# Reshaping a nanobody interface on LSm1

A leucine on a β-strand of LSm1 offers a binder two things at once: a hydrophobic side chain to lean against and a backbone free to hydrogen-bond. The target is the U6 snRNA-associated Sm-like protein LSm1 from Ecdysozoa, and the binder is a nanobody. All structures here are modeled, and every verdict on binding is a prediction drawn from them, not a measurement.

Target sequence: MNKPELEGTAHLLDELDKKLMVLLRDGRTLIGYLRSVDQFANLVLHRTIERIHVGKEYGDIPRGIFIVRGENVVLLGEIDTEKEDKLPLTEVSVDDILDAQRKEQELKIEKHRLITKALKERGLQINADLVQDDLY

Starting nanobody: QVQLVESGGGMVQPGGSLRLSCAASGFTFKFALMSWVRRAPGKGPEWVSTIAPFSLYINYADSVKGRFTISRDNAKNTLYLQMNSLKPEDTALYYCAARGLGSPGDHWGQGTQVTVSS

This is the structural model for those sequences.
């Protein structure tokens, strides 16, 4: 399934040395500088952090040099360093953001359980095929 | 405001070909994962194909592999689906979808109808 289209992937070389946000298939967000792209669509980021957002808070986990397989990329974005410091978000410690993330996930699971139960009591079922990954 | 507009559908005989287009606006197209999804009469949505940002990967549903080709033109902000060797079971309303734009649901266009019959 990892079959990059070489011509399209070559255009990613225009993003070398830029500060990028990378959203992964598992929901993780990486922020780092694009160092290289190979013919198998592996992206090497350096000075990389993993940013976790919960509500208005975020926390950053240092990752250093990080290799991203292209098959895991959902979204890219260029980070405007001039605007970065003006975001209306509050940085918290890694421990605090991980605790907040755990609580958010627990609430989502419980909400899904309650909705599924209510629908089942009415003979209905959640249609998860197009929105499946927002609950999984 | 994200906007997706599908076109290129129509009626075609079995074995025929169609090329669908999706014009995108309101987001940075080259950075987004794009998909085609179809809905046949009386059925739920079925994923057809996905193309990652910068075409980093391309996947197809088993039912269309070898017959359909997804592509994108980042300069024109347009997603394409080339459909060859069409079968009656390909009859459906085809939607362009953009994923990862911060919404719980994907953004969808209005769809373009493809009808395969003799």
């Amino acid at each position: 399934m990892n079959k990059p289209e070489l011509e399209g992937t070559a255009h990613l070389l225009d993003e070398l040395d830029k500060k990028l946000m990378v959203l992964l298939r598992d929901g993780r967000t990486l922020i780092g500088y694009l160092r290289s792209v190979d013919q198998f669509a592996n992206l090497v980021l350096h000075r990389t952090i993993e940013r976790i957002h919960v509500g208005k808070e975020y926390g950053d986990i240092p990752r250093g040099i990080f290799i991203v397989r292209g098959e895991n990329v959902v979204l890219l974005g260029e980070i405007d360093t001039e605007k970065e410091d003006k975001l209306p978000l509050t940085e918290v410690s890694v421990d605090d953001i991980l605790d907040a993330q755990r609580k958010e996930q627990e609430l989502k699971i419980e909400k899904h359980r309650l909705i599924t139960k209510a629908l089942k009591e009415r003979g209905l079922q959640i249609n998860a095929d197009l929105v499946q990954d927002d609950l999984y | 405001q994200v906007q997706l507009v599908e076109s290129g559908g129509g009626m075609v005989q079995p074995g025929g070909s169609l090329r669908l287009s999706c014009a995108a606006s309101g987001f940075t197209f080259k950075f987004a994962l794009m998909s085609w999804v179809r809905r046949a009469p009386g059925k739920g949505p079925e994923w057809v194909s996905t193309i990652a940002p910068f075409s980093l990967y391309i996947n197809y549903a088993d039912s269309v592999k070898g017959r359909f080709t997804i592509s994108r033109d980042n300069a024109k902000n347009t997603l394409y689906l080339q459909m060859n060797s069409l079968k009656p079971e390909d009859t459906a309303l085809y939607y362009c979808a953009a994923r990862g734009l911060g919404s719980p649901g994907d953004h969808w266009g209005q769809g373009t109808q493809v009808t395969v019959s003799s």

Numbering runs sequentially along each chain, without an antibody scheme. That leucine is target L76, and the nanobody's CDR1 pairs with the backbone there and at V74. CDR2 covers a neighboring patch around target L12 and V73, while the framework and CDR3 meet the target's C-terminal stretch. Each variant is compared with its parent, the best design so far.

## S55G

Substituting glycine for S55 in CDR2 leaves predicted binding essentially unchanged. The serine rests against target E5 and hydrogen-bonds to it, whereas glycine keeps only the bond between backbones. Elsewhere, binder Y57 gains a hydrogen bond to target R25, and some contacts with target L130 and D133 disappear. The serine side chain seems dispensable, but the starting design remains the parent.

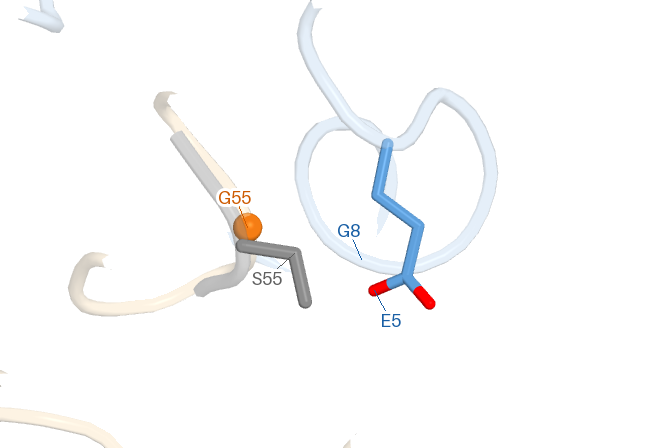
S55G beside target E5 and G8, with the old side chain in gray, the new one in orange and target residues in blue. Each close-up shows one of several predicted models, with close polar atoms joined by dashes; the discussion ignores those that don't recur across predictions.

## F31K and Y57F

This variant pairs F31K in CDR1 with Y57F in CDR2 and ranks far lower. In the parent, F31 lies across target E15, L76, G77 and E78, its backbone bonded to L76, while Y57 covers target G70 and E71. The variant has no reliable placement on the target. Trading a ring for a flexible, charged chain is the more drastic change, but the lost tyrosine hydroxyl may also matter.

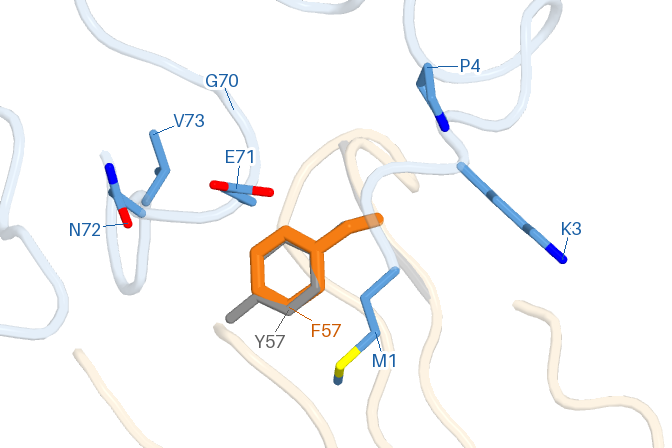
Y57F near target G70, E71 and V73, with the variant laid onto the parent's pose.

## L33F, L56S and Y57F

With L33F in CDR1 and L56S and Y57F in CDR2, predicted binding is greatly reduced. The parent's L33 touches target V74 and pairs with its backbone, and L56 sits among target L12, A41, L43, G70 and V73. No convincing complex emerges for the variant. Phenylalanine may crowd the strand, and serine may leave a greasy hollow unfilled, but these effects cannot be separated.

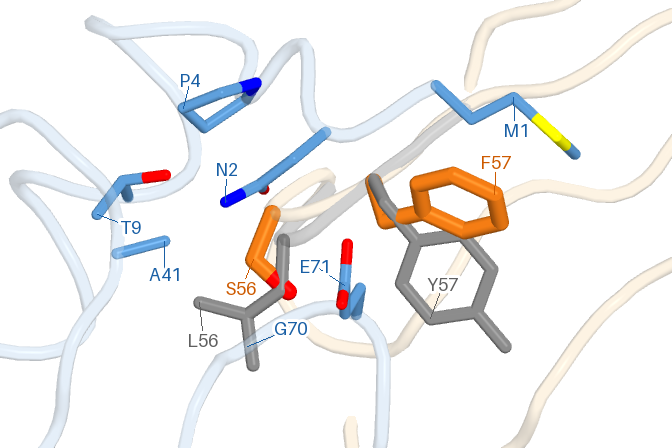
L56S and Y57F overlaid on the parent's pose, near target T9, A41, G70 and E71.

## F31M and L33D

Two CDR1 substitutions, F31M and L33D, together come out far behind in the prediction. Both alter residues that pair with the target strand, at L76 and V74 respectively, and the nanobody's position becomes uncertain. Methionine is hydrophobic but has no flat face, and aspartate would bring a charge against the target's valine. Either could be costly.

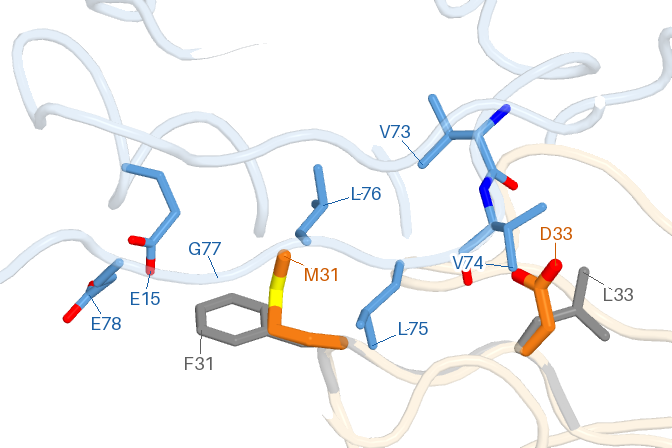
F31M and L33D superimposed on the parent's pose, alongside target E15 and V73 through E78.

## F31M, L56T and P104N

The variant carrying F31M, L56T and P104N, one in each CDR, is predicted to bind much more weakly. It cannot be placed with confidence. Binder P104 has no consistent target contact in the parent, so suspicion falls on the loss of the ring at 31 and on the shorter, more polar threonine facing target L12 and A41.

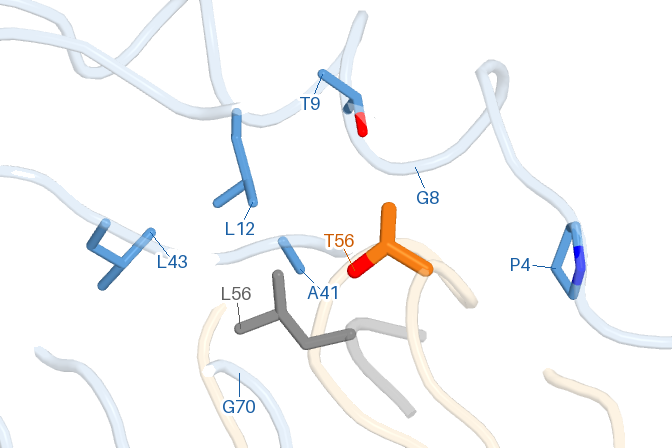
L56T among target T9, L12, A41, L43 and G70.

## F31L

On its own, F31L ranks far lower. Replacing the ring that spans target E15 and L76 through E78 is enough to leave the model without a dependable binding mode. Leucine is thoroughly hydrophobic, so the likely problem is shape. Target G77 has no side chain, and a flat ring may lie over it better than a branched chain can.

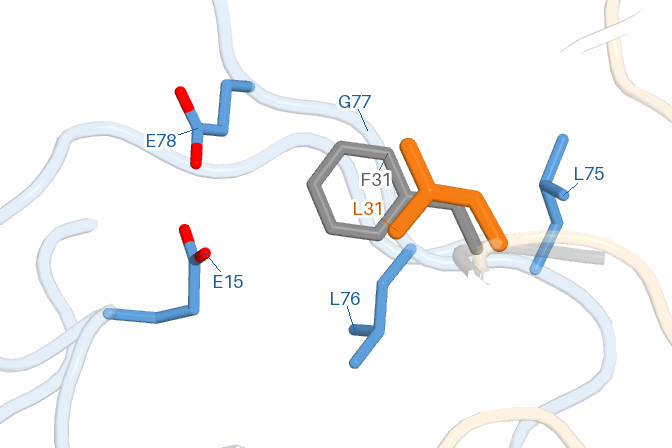
F31L facing target E15 and L75 through E78.

## L33I and F54W

Predicted binding drops sharply with L33I in CDR1 and F54W in CDR2. The parent's F54 fits against target H11, L12 and L76 and makes a backbone hydrogen bond to T9. The variant gives no trustworthy structure to compare. Both substitutions look conservative, yet tryptophan may be too large for that space, and isoleucine branches close to the backbone that pairs with target V74.

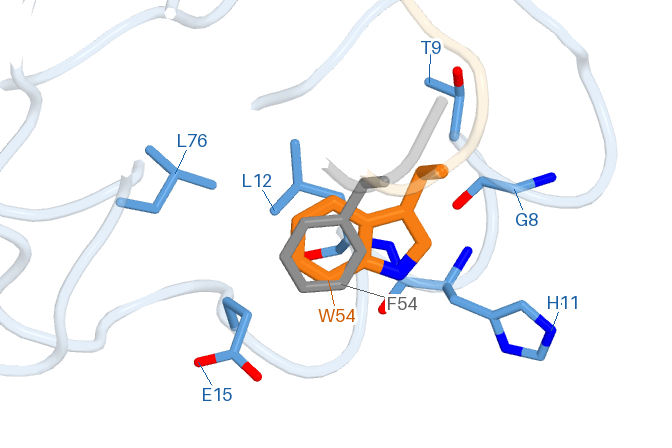
F54W laid onto the parent's pose, near target T9, H11, L12 and L76.

## L33A

The single CDR1 substitution L33A is predicted to bind more tightly. Alanine keeps both the backbone hydrogen bond and the packing with target V74. Binder W47 now reaches target D134 and binder L101 reaches target L75, although the salt bridges from K30 to target E15 and from R99 to target D133 are lost. A smaller side chain plausibly lets neighboring residues settle against the target. This variant becomes the parent.

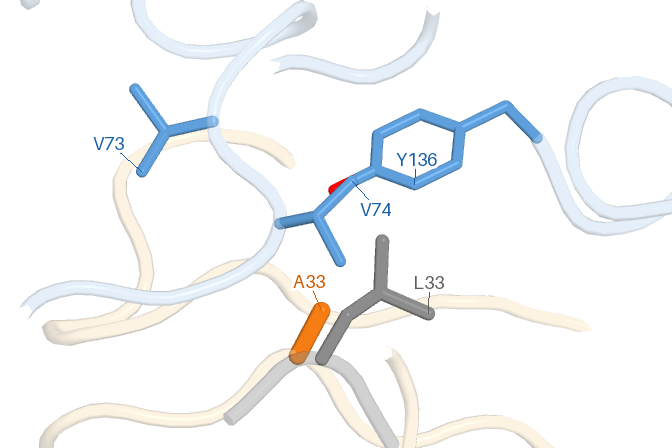
L33A next to target V73, V74 and Y136.

## Y57G

Y57G in CDR2 comes out behind the new parent in the prediction. The tyrosine in that parent lies against target E71 and Y136, while glycine only grazes G70 and E71. Binder F31 also loses its contact with target G77, W47 its contact with D134, and F54 its backbone bond to T9. The ring therefore seems to help seat the wider interface.

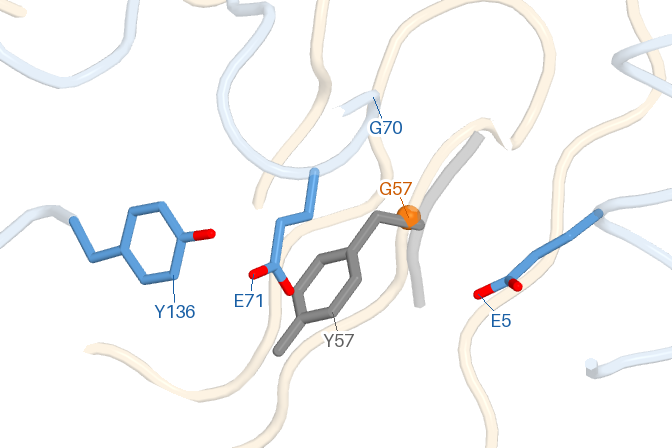
Y57G with target E5, G70, E71 and Y136.

## F31L, R99Y and G100S

Combining F31L with the CDR3 substitutions R99Y and G100S greatly reduces predicted binding. In the parent, R99 contacts target V74, L135 and Y136 and hydrogen-bonds to Q132, while G100 just brushes L23, V74 and L75. The variant finds no credible position. F31L was already damaging alone and could account for this, so little can be concluded about the CDR3 changes.

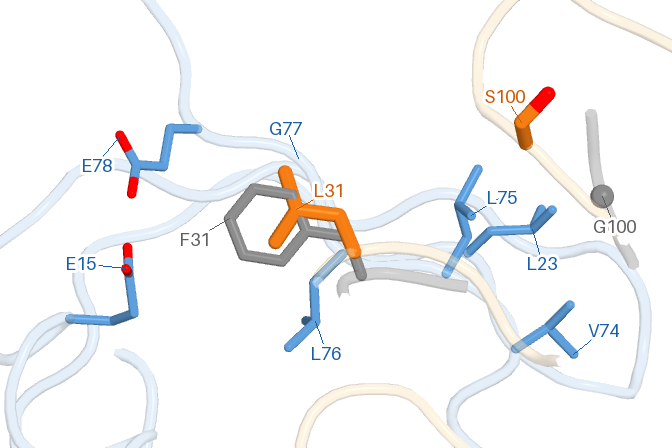
F31L and G100S near target E15, L23 and V74 through E78.

## T50F and F54L

The CDR2 pair T50F and F54L ranks lower. T50 hydrogen-bonds to the backbone of target L135 and touches Y136, but phenylalanine cannot make that bond and merely skims E71 and V73. Leucine at 54 keeps target H11 and L12 while losing L76 and the backbone bond to T9. Binder L56 also slips away from target L43 and G70. Both substituted positions give up contacts, so both may contribute.

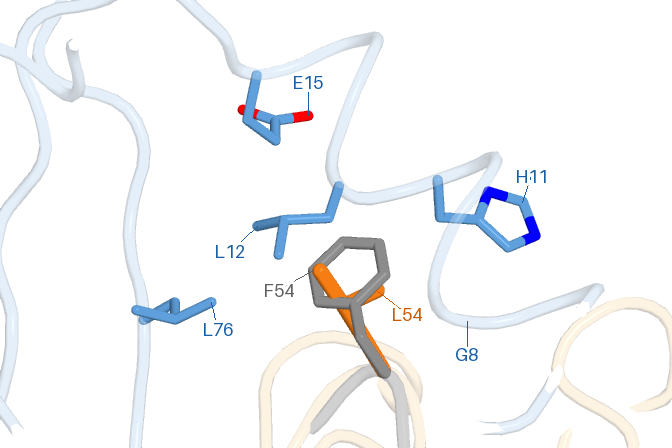
F54L beside target H11, L12, E15 and L76.

## A32V, T50M and N59T

A32V in CDR1, together with T50M and N59T in CDR2, is predicted to bind more weakly. Valine makes firmer contact with target L75 than alanine does. However, the parent's T50 and N59 hydrogen-bond to the backbone of target L135 and Y136 respectively, and neither replacement stays in touch with the target. Binder Y57 loses Y136 too. Releasing the target's tail appears to outweigh the added packing.

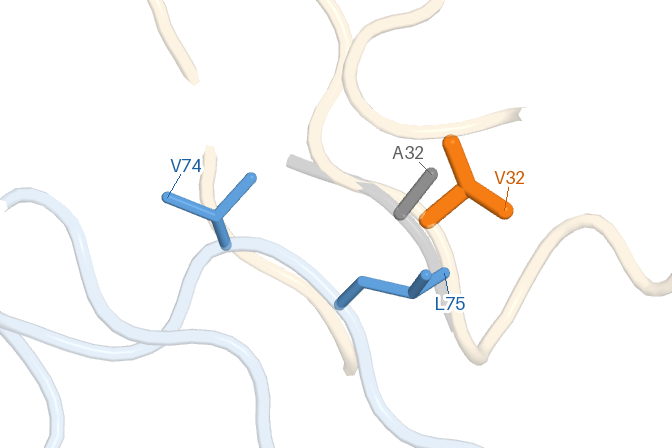
A32V against target V74 and L75.

## L56Y

L56Y alone falls far behind in the prediction. This CDR2 leucine occupies the mostly nonpolar hollow formed by target L12, A41, L43, G70 and V73, and with tyrosine there the complex is no longer well defined. The hollow probably cannot accommodate a long, rigid ring tipped with a hydroxyl. The earlier serine and threonine variants also fit a preference for leucine, though they carry other substitutions.

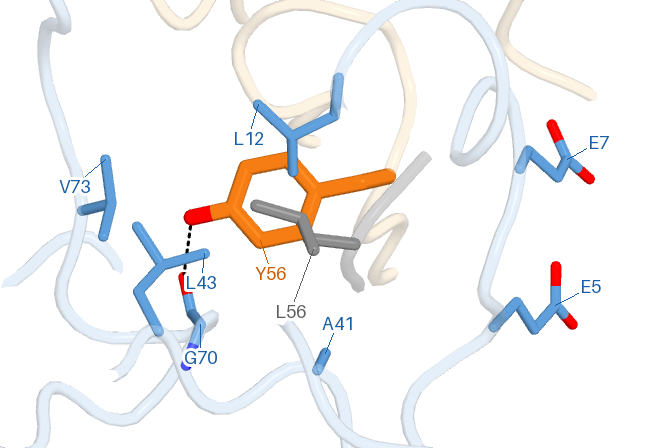
L56Y among target L12, A41, L43, G70 and V73.

## N59D

With N59D in CDR2, predicted binding is greatly reduced. Asparagine hydrogen-bonds to the backbone of target Y136, whereas aspartate bonds to target N2 instead. Binder Y57 loses target Y136, and binder R99 loses L135. Since size hardly changes, the likely cause is chemical: aspartate has no side-chain donor and brings negative charge toward a tail that already carries D133 and D134.

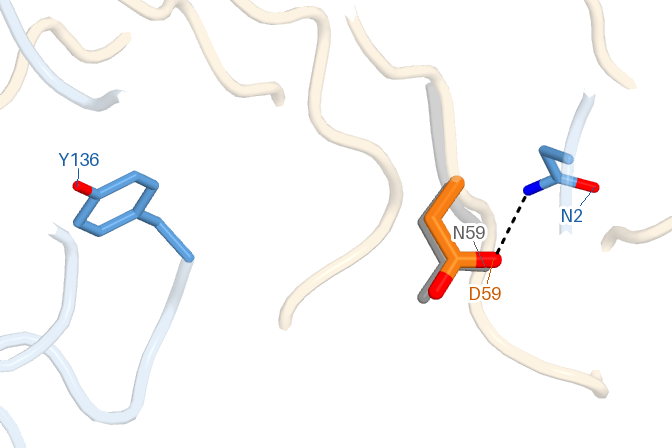
N59D with target N2 and Y136.

## R99L and L101F

The CDR3 substitutions R99L and L101F together rank higher. Leucine gives up arginine's hydrogen bonds but still lies against target Q132, L135 and Y136, and phenylalanine keeps the contact with target L75. The backbone of binder G100 now bonds to Q132 and P104 meets L135, while W47 and P53 lose target D134 and L76 respectively. A better nonpolar fit along CDR3 may explain the gain, though neither substitution is tested alone. Both pass into the new parent.

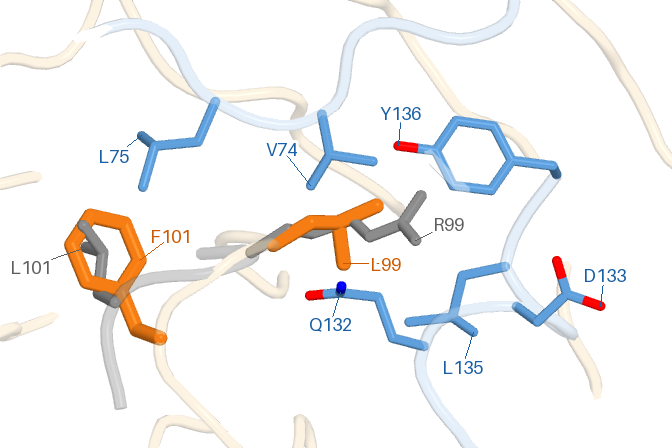
R99L and L101F near target V74, L75, Q132, L135 and Y136.

## F31H, L99R and G100F

With F31H in CDR1 and L99R and G100F in CDR3, the variant comes out ahead in the prediction and is carried forward. Histidine keeps a flat ring against target E15, L76 and G77, preserves the backbone bond to L76 and adds a hydrogen bond to E15. The restored R99 contacts target L75 and Y136. F100 only brushes L75 and lacks glycine's bond to Q132.

The whole nanobody also shifts. Binder A33 leaves target V74, V37 leaves L130, and P53 gains L75. Binder K30 regains its salt bridge with target E15, at the price of approaching the positive K18. Histidine's polar ring is an attractive explanation, but simultaneous substitutions and a changed pose prevent assigning credit.

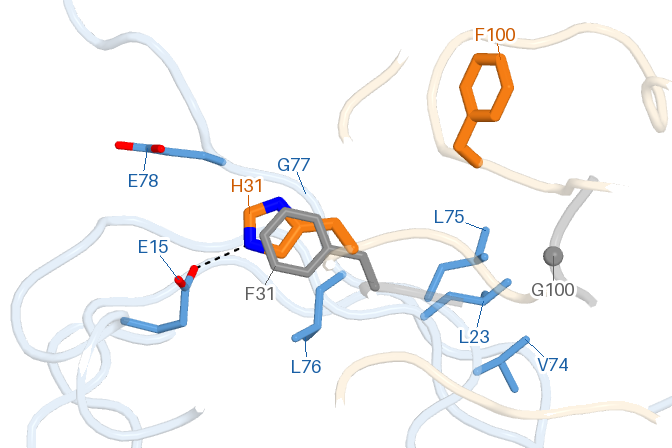
F31H and G100F alongside target E15, L23 and V74 through E78.

## The final design: F31H, L33A, G100F and L101F

That last variant is the best overall and ranks far higher than the start, although its modeled interface is only moderately confident.

Final nanobody: QVQLVESGGGMVQPGGSLRLSCAASGFTFKHAAMSWVRRAPGKGPEWVSTIAPFSLYINYADSVKGRFTISRDNAKNTLYLQMNSLKPEDTALYYCAARFFGSPGDHWGQGTQVTVSS

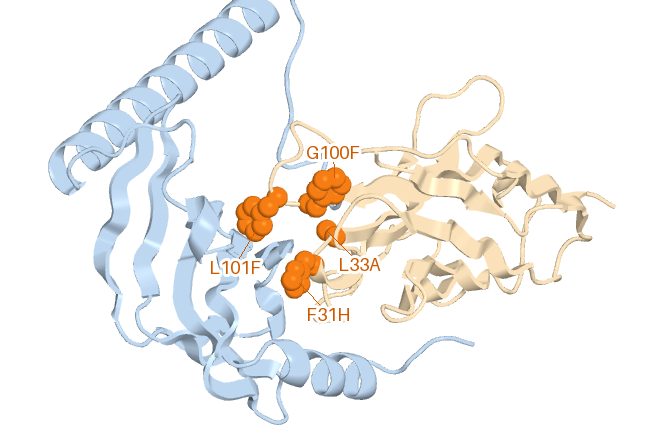
The whole final complex, with the target in pale blue, the binder in pale orange and side chains that differ from the start as orange spheres.

## What LSm1 wants from a binder

The predictions favor a binder that covers the target strand around L76 and the adjacent helix bearing L12 and E15. At binder position 31 they favor a flat ring, phenylalanine or histidine, with its backbone bonded to L76. At 33, alanine is preferred to leucine.

In CDR2, the favored set is P53 against the strand, F54 against target H11, L12 and L76, a leucine at 56 beside target L12 and V73, and Y57 over target E71. In the final CDR3, R99 lies on target L75 and Y136, and the aromatic F101 spreads across M21 through L23 and L75 through G77. Neutral hydrogen-bonding residues at 50 and 59 are favored where they hold the target's tail, though those contacts are not among the final interface's.

The predictions argue against leucine at 31, tyrosine at 56, glycine at 57 and aspartate at 59, each unfavorable alone. Other nonaromatic residues at 31, bulk or charge at 33, replacements for F54 and small polar residues at 56 also look risky, but that evidence comes only from combined substitutions.